User: What is the target, and where does the binder sit on it? Here are the sequences.

Target: MQSKAVLSQNEVAQILLAARSEAQQQGWAVSIAVVDDGGHPLALERLDGCAPIGAYIATEKARSAALGRRETKGYEDMVNGGRTAFISAPLITSLEGGVPIVVEGQVVGAVGVSGVKAEQDAQVAKAGIAVL

Starting binder: GLVTVIVVVNPQGKQVIVVQDDAINARFFEAYRRADRILGAVEGPEGVLELERDGRPVVRIRYRLLSEREGKDKHDEPATVFRLEAEVRFLDQ

Co-folded model of the target and the binder:
Amino acid sequence: MQSKAVLSQNEVAQILLAARSEAQQQGWAVSIAVVDDGGHPLALERLDGCAPIGAYIATEKARSAALGRRETKGYEDMVNGGRTAFISAPLITSLEGGVPIVVEGQVVGAVGVSGVKAEQDAQVAKAGIAVL
Amino acid sequence: GLVTVIVVVNPQGKQVIVVQDDAINARFFEAYRRADRILGAVEGPEGVLELERDGRPVVRIRYRLLSEREGKDKHDEPATVFRLEAEVRFLDQ
Repeated sequence: MQSKAVLSQNEVAQILLAARSEAQQQGWAVSIAVVDDGGHPLALERLDGCAPIGAYIATEKARSAALGRRETKGYEDMVNGGRTAFISAPLITSLEGGVPIVVEGQVVGAVGVSGVKAEQDAQVAKAGIAVL
Repeated sequence: GLVTVIVVVNPQGKQVIVVQDDAINARFFEAYRRADRILGAVEGPEGVLELERDGRPVVRIRYRLLSEREGKDKHDEPATVFRLEAEVRFLDQ
């Protein structure tokens, strides 16, 4: 039997604060989602100015990064590189902006961000994770 | 009171400061966004950081270092992550 760290509510709040701070500093209107290692929602914030669809996309990016145990940029690169059959993969949204949270070599959750350019979405997610 | 402050420092020495307190985070963010520069750095077990605007300090962070870890910054580049216990004092008025 193996053990794994579990994100606490306090750690989720710390991640959200840091990610929101980065988005606000850059002037980016985004949605920010945090999920556990099973892709289950822990928190969601939609900043003023982010279109409502951004909340759903951010959540899908977070789930995809958690279940796939990798940045969703990898899935986007796969599809853009010609492996279009991968679009049919279940529970995976192949859009950059989902970033796994790794603690001691294990994925314990993920952050998903949507609302600006793909690399900017990922930057906000990484700013949140950086403070753990 | 005392709050948690995170400072992420990239290899070029650029500091990103995050105040982990719901009560003052918004006020700190507004001061941080308008600041010209950060005075000081995390260099020992305790010290002071200040936000400066127009040549005048507007926020003072008096800290005690809790931990220092290697990590990644918002650009996925190597960074040092300092966790601080700090008093954040707003000096504007």

Reply: The target is the Glc operon protein GlcG. The site lies mainly on two helical stretches, Q14 to Q26 and Q123 to V131, and the 93-residue minibinder meets them with its strands, a helix and a loop. All structures and outcomes here are computed by a predictive model, not measured in an experiment.

User: The first round is K74→N in the starting binder. How does it fare?

Reply: Predicted affinity decreases sharply. K74, in a binder loop, lies against target E22, Q123 and A127 and forms a salt bridge with E22. Asparagine is shorter and neutral, so it cannot supply that charge pair. The variant has no reliably predicted position on the target, though, so the lost bridge is only one possible contributor.

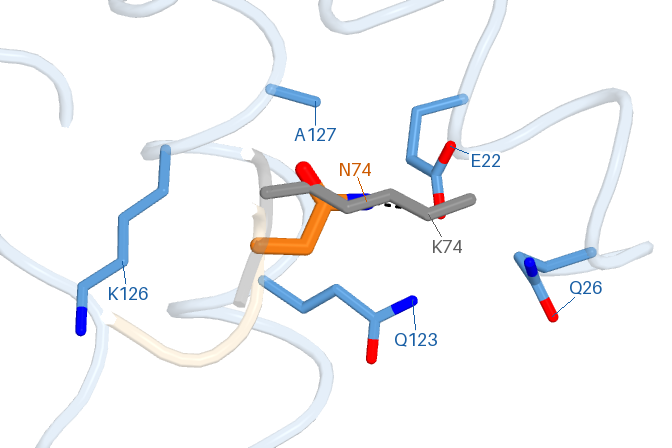
Binder K74→N beside target E22, Q123 and A127, with the old side chain gray, the new one orange and target residues blue. In every panel, a dashed line is a polar contact in that particular model; the text goes by what most predictions agree on, which may be fewer bonds.

User: What about its neighbour, H75→R?

Reply: It ranks far worse than the start. Binder H75 rests against target Q123, and with arginine the modelled complex becomes uncertain. A compact ring may fit this spot better than a long, charged chain.

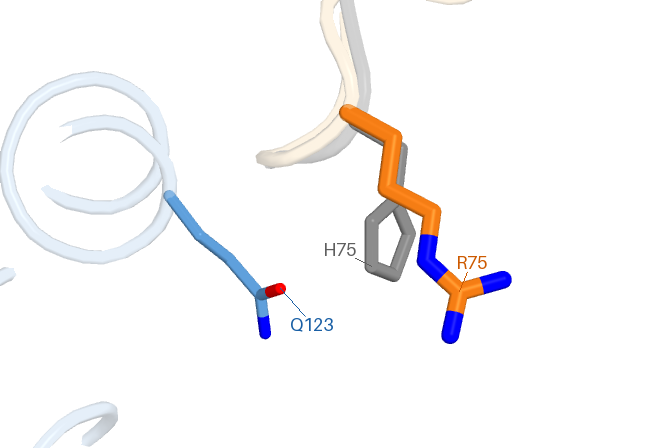
Binder H75→R near target Q123, overlaid on the earlier design's pose.

User: And I6→L?

Reply: This mutation is predicted to be very harmful. I6, on the binder's first strand, makes a hydrophobic contact with target V131, and the leucine variant cannot be placed with confidence. The two side chains are the same size, so shape may matter: isoleucine branches next to the backbone, which also suits a strand.

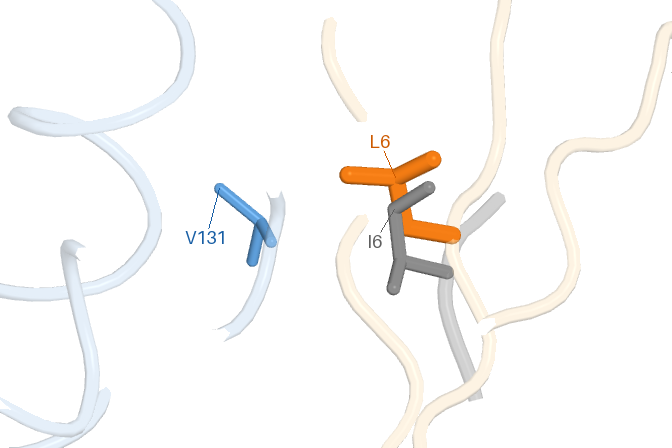
Binder I6→L beside target V131.

User: What happens with D22→L + H75→N + D76→L?

Reply: The combination ranks far worse. In the start, binder D22 only grazes target L17, binder H75 meets target Q123, and binder D76 lies against target K126, near the like charge of target E71. Leucine at 76 should remove that repulsion, yet no dependable complex emerges. The blame cannot be divided among the three mutations.

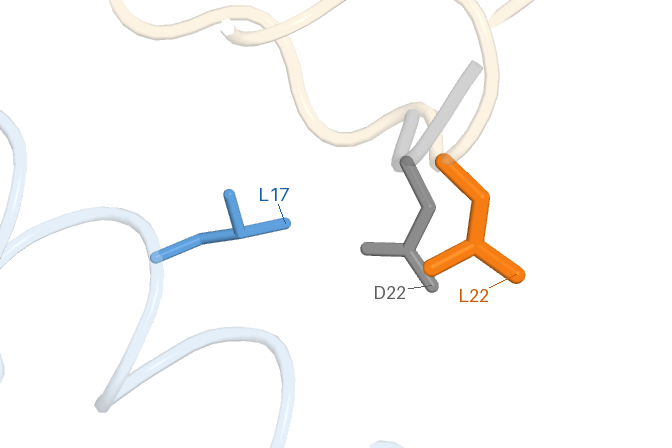
Binder D22→L near target L17, overlaid on the earlier pose.

User: How does V8→Y do?

Reply: There is a large decrease in predicted affinity. V8, on the binder's first strand, just brushes target A130. The variant's placement is uncertain, perhaps because there is too little room for an aromatic ring so close to the target helix.

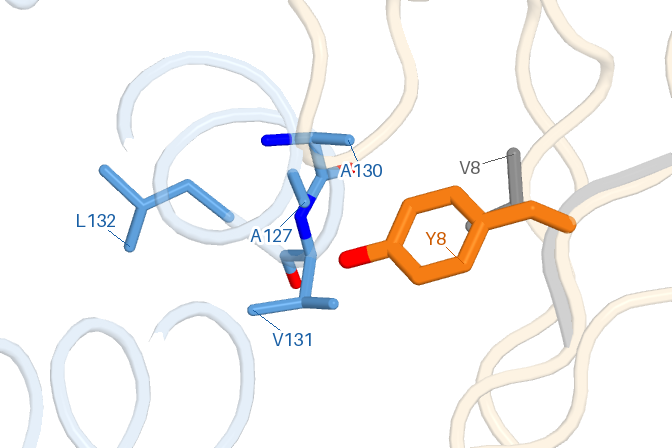
Binder V8→Y on the earlier pose, with target A127, A130, V131 and L132.

User: Next is Q20→E + K74→A + H75→N.

Reply: Together they are predicted to be strongly harmful. Binder Q20 hydrogen-bonds to the backbone of target Q14, while binder K74 and H75 cover target E22, Q123 and A127. Glutamate lacks glutamine's hydrogen-bond donor, and both loop side chains shrink. Two parts of the interface may weaken at once, but there is no trustworthy structure to single out a cause.

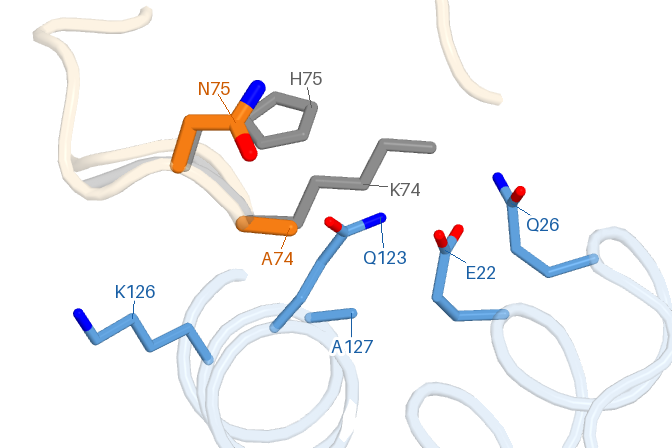
Binder K74→A + H75→N on the earlier pose, with target E22, Q123 and A127.

User: What does F29→D do?

Reply: Predicted affinity decreases steeply. F29, on the binder's helix, lays its ring against target Q24 and Q25. Although polar, glutamines offer methylene groups and flat amides to pack against. A small, charged aspartate probably covers them poorly, and the prediction finds no convincing arrangement.

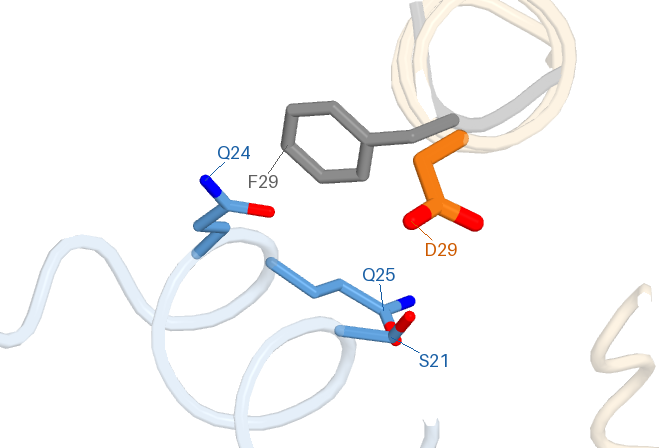
Binder F29→D on the earlier pose, with target S21, Q24 and Q25.

User: And the charge reversal D73→K?

Reply: It ranks far worse, so the start remains the current lead. Binder D73, on a strand, has only glancing contact with target K126 and A130. A lysine here might be repelled by target K126, but the variant's position is too uncertain to confirm that.

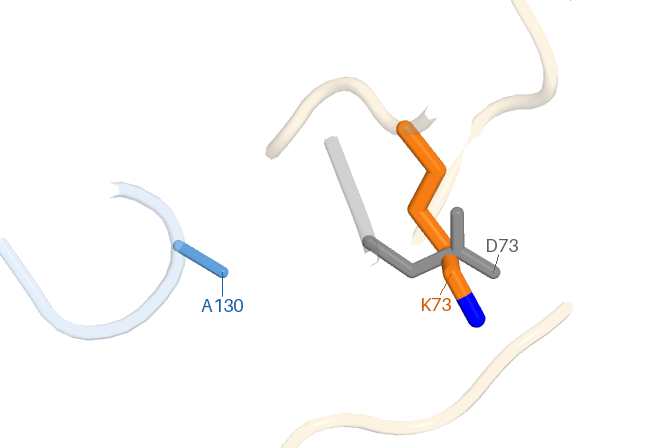
Binder D73→K near target A130, overlaid on the earlier pose.

User: What about V16→R?

Reply: Predicted affinity increases, and this variant becomes the current lead. V16, on the binder's second strand, has no consistent contact with the target. Arginine reaches across, lies against target A127 and hydrogen-bonds to the backbones of target A18 and A127. Its length and its ability to donate to carbonyl oxygens plausibly help by engaging both helices at once.

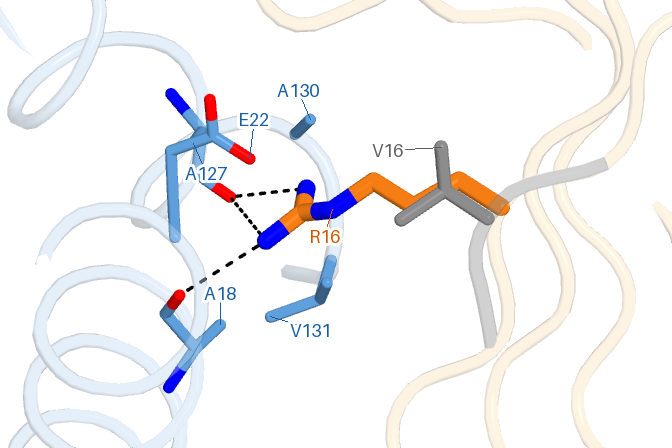
Binder V16→R among target A18, E22, A127, A130 and V131.

User: With R16 in place, how does V19→I + R60→T + K74→A compare?

Reply: It ranks better, and all three mutations carry forward. Binder position 19 skims target L17 with either side chain, and position 60 makes no lasting contact before or after. Binder A74 still touches target A127 but gives up Q123 and the E22 salt bridge. Binder Q20 also loses its hydrogen bond to target Q14, and binder Y32 its contact with target Q25. These contacts do not explain the gain.

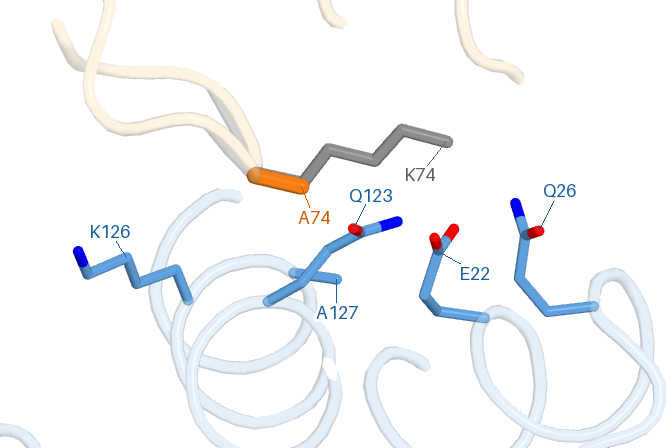
Binder K74→A beside target E22, Q123 and A127.

User: What if I19→V is then made alone?

Reply: It is predicted to be harmless, ranking about level, and the current lead keeps I19. Both side chains are hydrophobic, suit a strand and hardly reach target L17. That suggests position 19 contributes little to the previous round's gain.

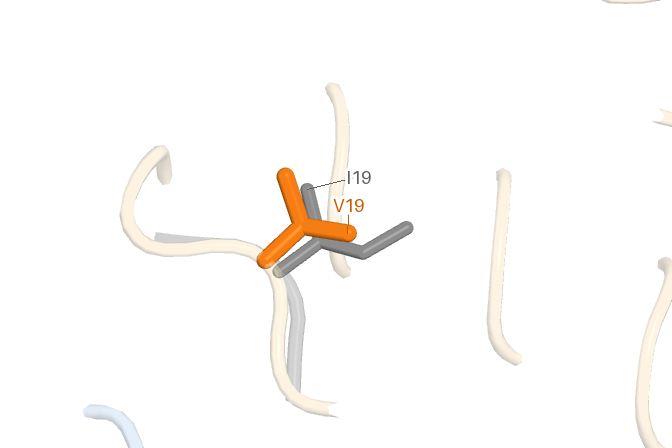
Binder I19→V, with no target residue close enough to be drawn.

User: And A74→K?

Reply: This is predicted to be helpful and gives a new current lead. Where alanine meets only target A127, lysine also reaches Q123 and E22 and restores the salt bridge, a likely reason for the advantage. The earlier triple mutation therefore seems to gain despite K74→A. By elimination R60→T is its likeliest source of benefit, although that is an inference.

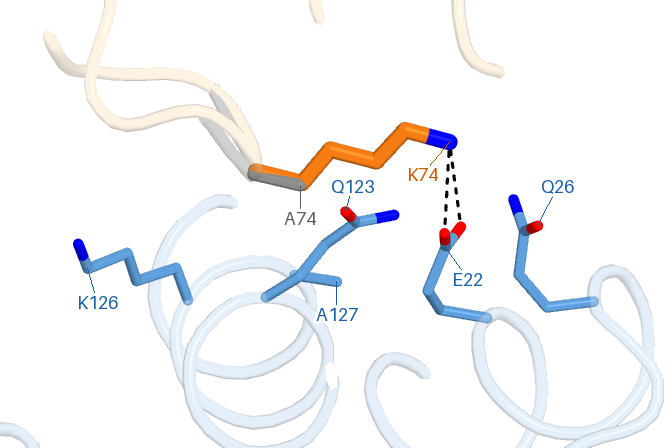
Binder A74→K beside target E22, Q123 and A127.

User: How does R69→M fare?

Reply: Predicted affinity decreases greatly. From a binder strand, R69 hydrogen-bonds to the backbones of target A130 and L132, at the end of the chain. Methionine is also long and flexible, but its side chain cannot donate those bonds. That probably explains why the variant has no well-defined place on the target.

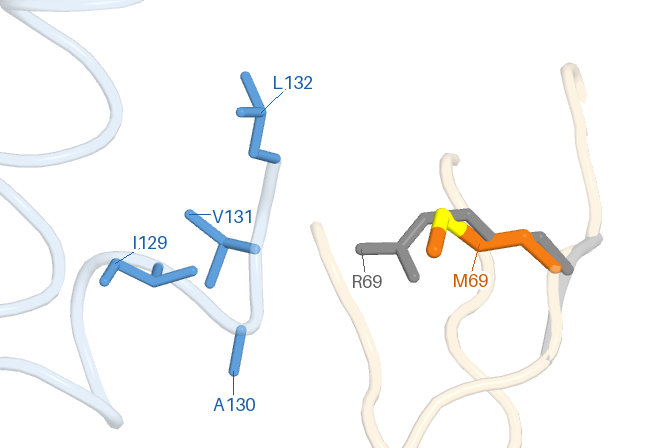
Binder R69→M on the earlier pose, with target I129, A130, V131 and L132.

User: What about F29→Y + R69→F + D76→E?

Reply: This round ranks far worse, with no reliable complex. Phenylalanine cannot replace binder R69's hydrogen bonds, which fits the methionine result. However, tyrosine also adds a hydroxyl to the ring facing target Q24 and Q25, and glutamate lengthens binder D76, which in the current lead forms a salt bridge with target K126. Any of them could contribute.

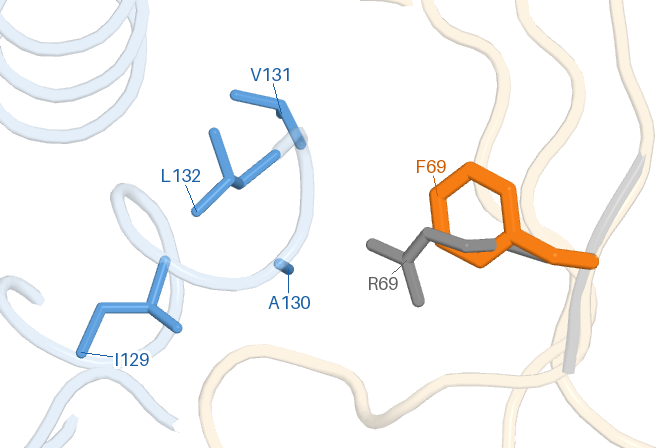
Binder R69→F on the earlier pose, with target A130, V131 and L132.

User: And D22→E + F29→V + K74→A?

Reply: Predicted affinity is essentially unchanged, so the current lead stays. Binder E22 keeps the salt bridge that D22 now makes with target R20. Binder V29 touches target S21 as well as Q24 and Q25, and binder Y32 regains target Q25. Against that, binder A74 loses target E22 and Q123, and binder R16 loses its hold on target A18 and A127. Gains along the binder's helix may offset those losses.

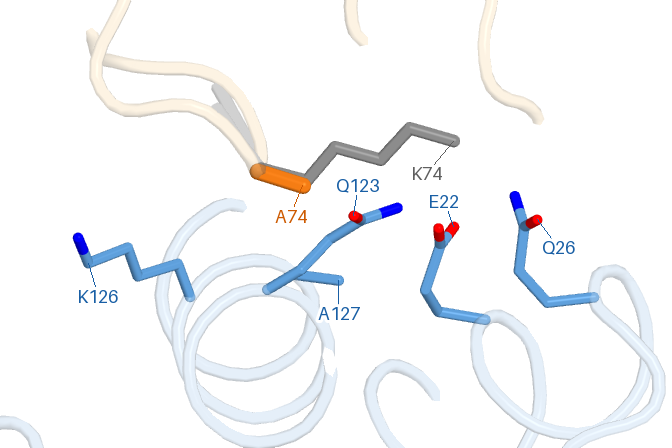
Binder K74→A with target E22, Q26, Q123, K126 and A127.

User: What comes of V18→L + I19→R + F29→L?

Reply: The set is predicted to be very harmful. Binder V18 sits against the hydrophobic pair of target A18 and V131, binder I19 is marginal to target L17, and binder F29 covers target Q24 and Q25. Replacing two adjacent strand-favouring residues could disturb the fit, as could reshaping position 29. With the variant's placement in doubt, these remain guesses.

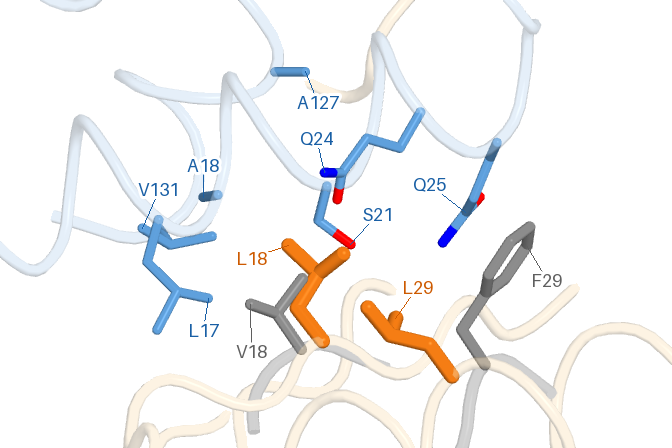
Binder V18→L + F29→L on the earlier pose, with target A18, Q24, Q25 and V131.

User: How about R16→K + F29→W + R83→S?

Reply: It ranks far worse, and the modelled complex is unreliable. Binder R16 bonds to the backbones of target A18 and A127, and binder R83 to that of target V131. Lysine keeps the charge but lacks arginine's broad, flat donor group, serine is much shorter, and tryptophan adds bulk near target Q24 and Q25. Lost backbone bonds are a plausible cause, though no mutation is isolated.

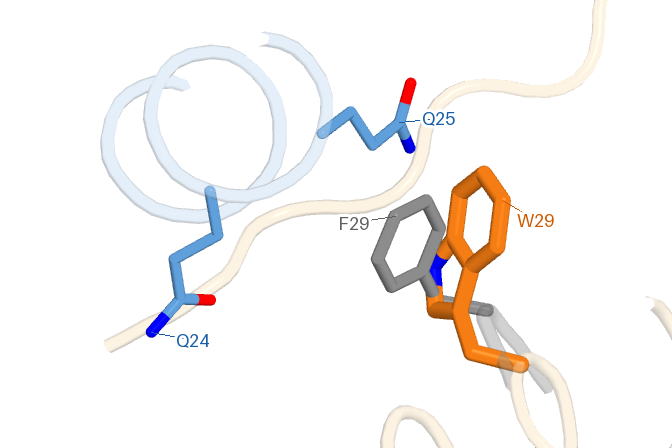
Binder F29→W on the earlier pose, with target Q24 and Q25.

User: Which design ranks best overall?

Reply: The one carrying V16→R + V19→I + R60→T, which ranks far better than the start and has a confidently predicted interface.

Its sequence: GLVTVIVVVNPQGKQRIVIQDDAINARFFEAYRRADRILGAVEGPEGVLELERDGRPVVTIRYRLLSEREGKDKHDEPATVFRLEAEVRFLDQ

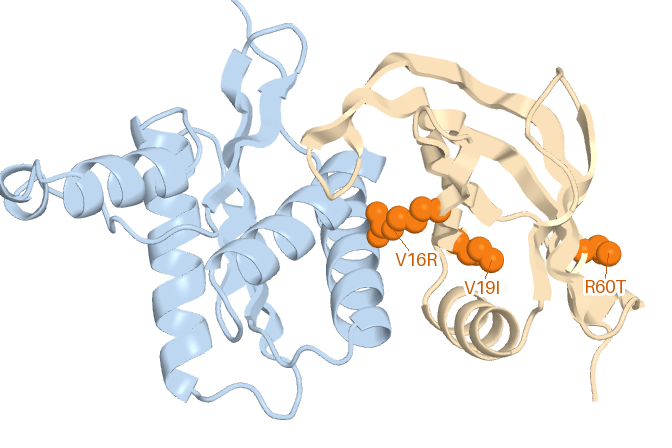
The whole final complex, with the target pale blue, the binder pale orange and the side chains of V16→R + V19→I + R60→T as orange spheres.

User: So what does this target want from a binder?

Reply: The predictions favour long hydrogen-bond donors that reach its backbone: binder R16 to target A18 and A127, binder R69 to target A130 and L132, and, with less direct evidence, binder R83 to target V131. They also favour branched hydrophobic strand residues, binder I6 and V18, against target V131.

Around these, the best design pairs charges: binder K74 with target E22, binder D22 with target R20, and binder D76 with target K126. Binder H75 rests on target Q123, while binder Q20 and N25 line target Q14, L17 and S21. Binder position 29 appears to need a nonpolar side chain against target Q24 and Q25, with phenylalanine retained and valine tolerated in one combination.

The predictions argue against removing those arginines, putting aspartate at binder position 29, adding a large ring at 8 or reversing the charge at 73. Asparagine at 74 and arginine at 75 also fare badly, and even a swap as conservative as I6→L carries a large predicted cost.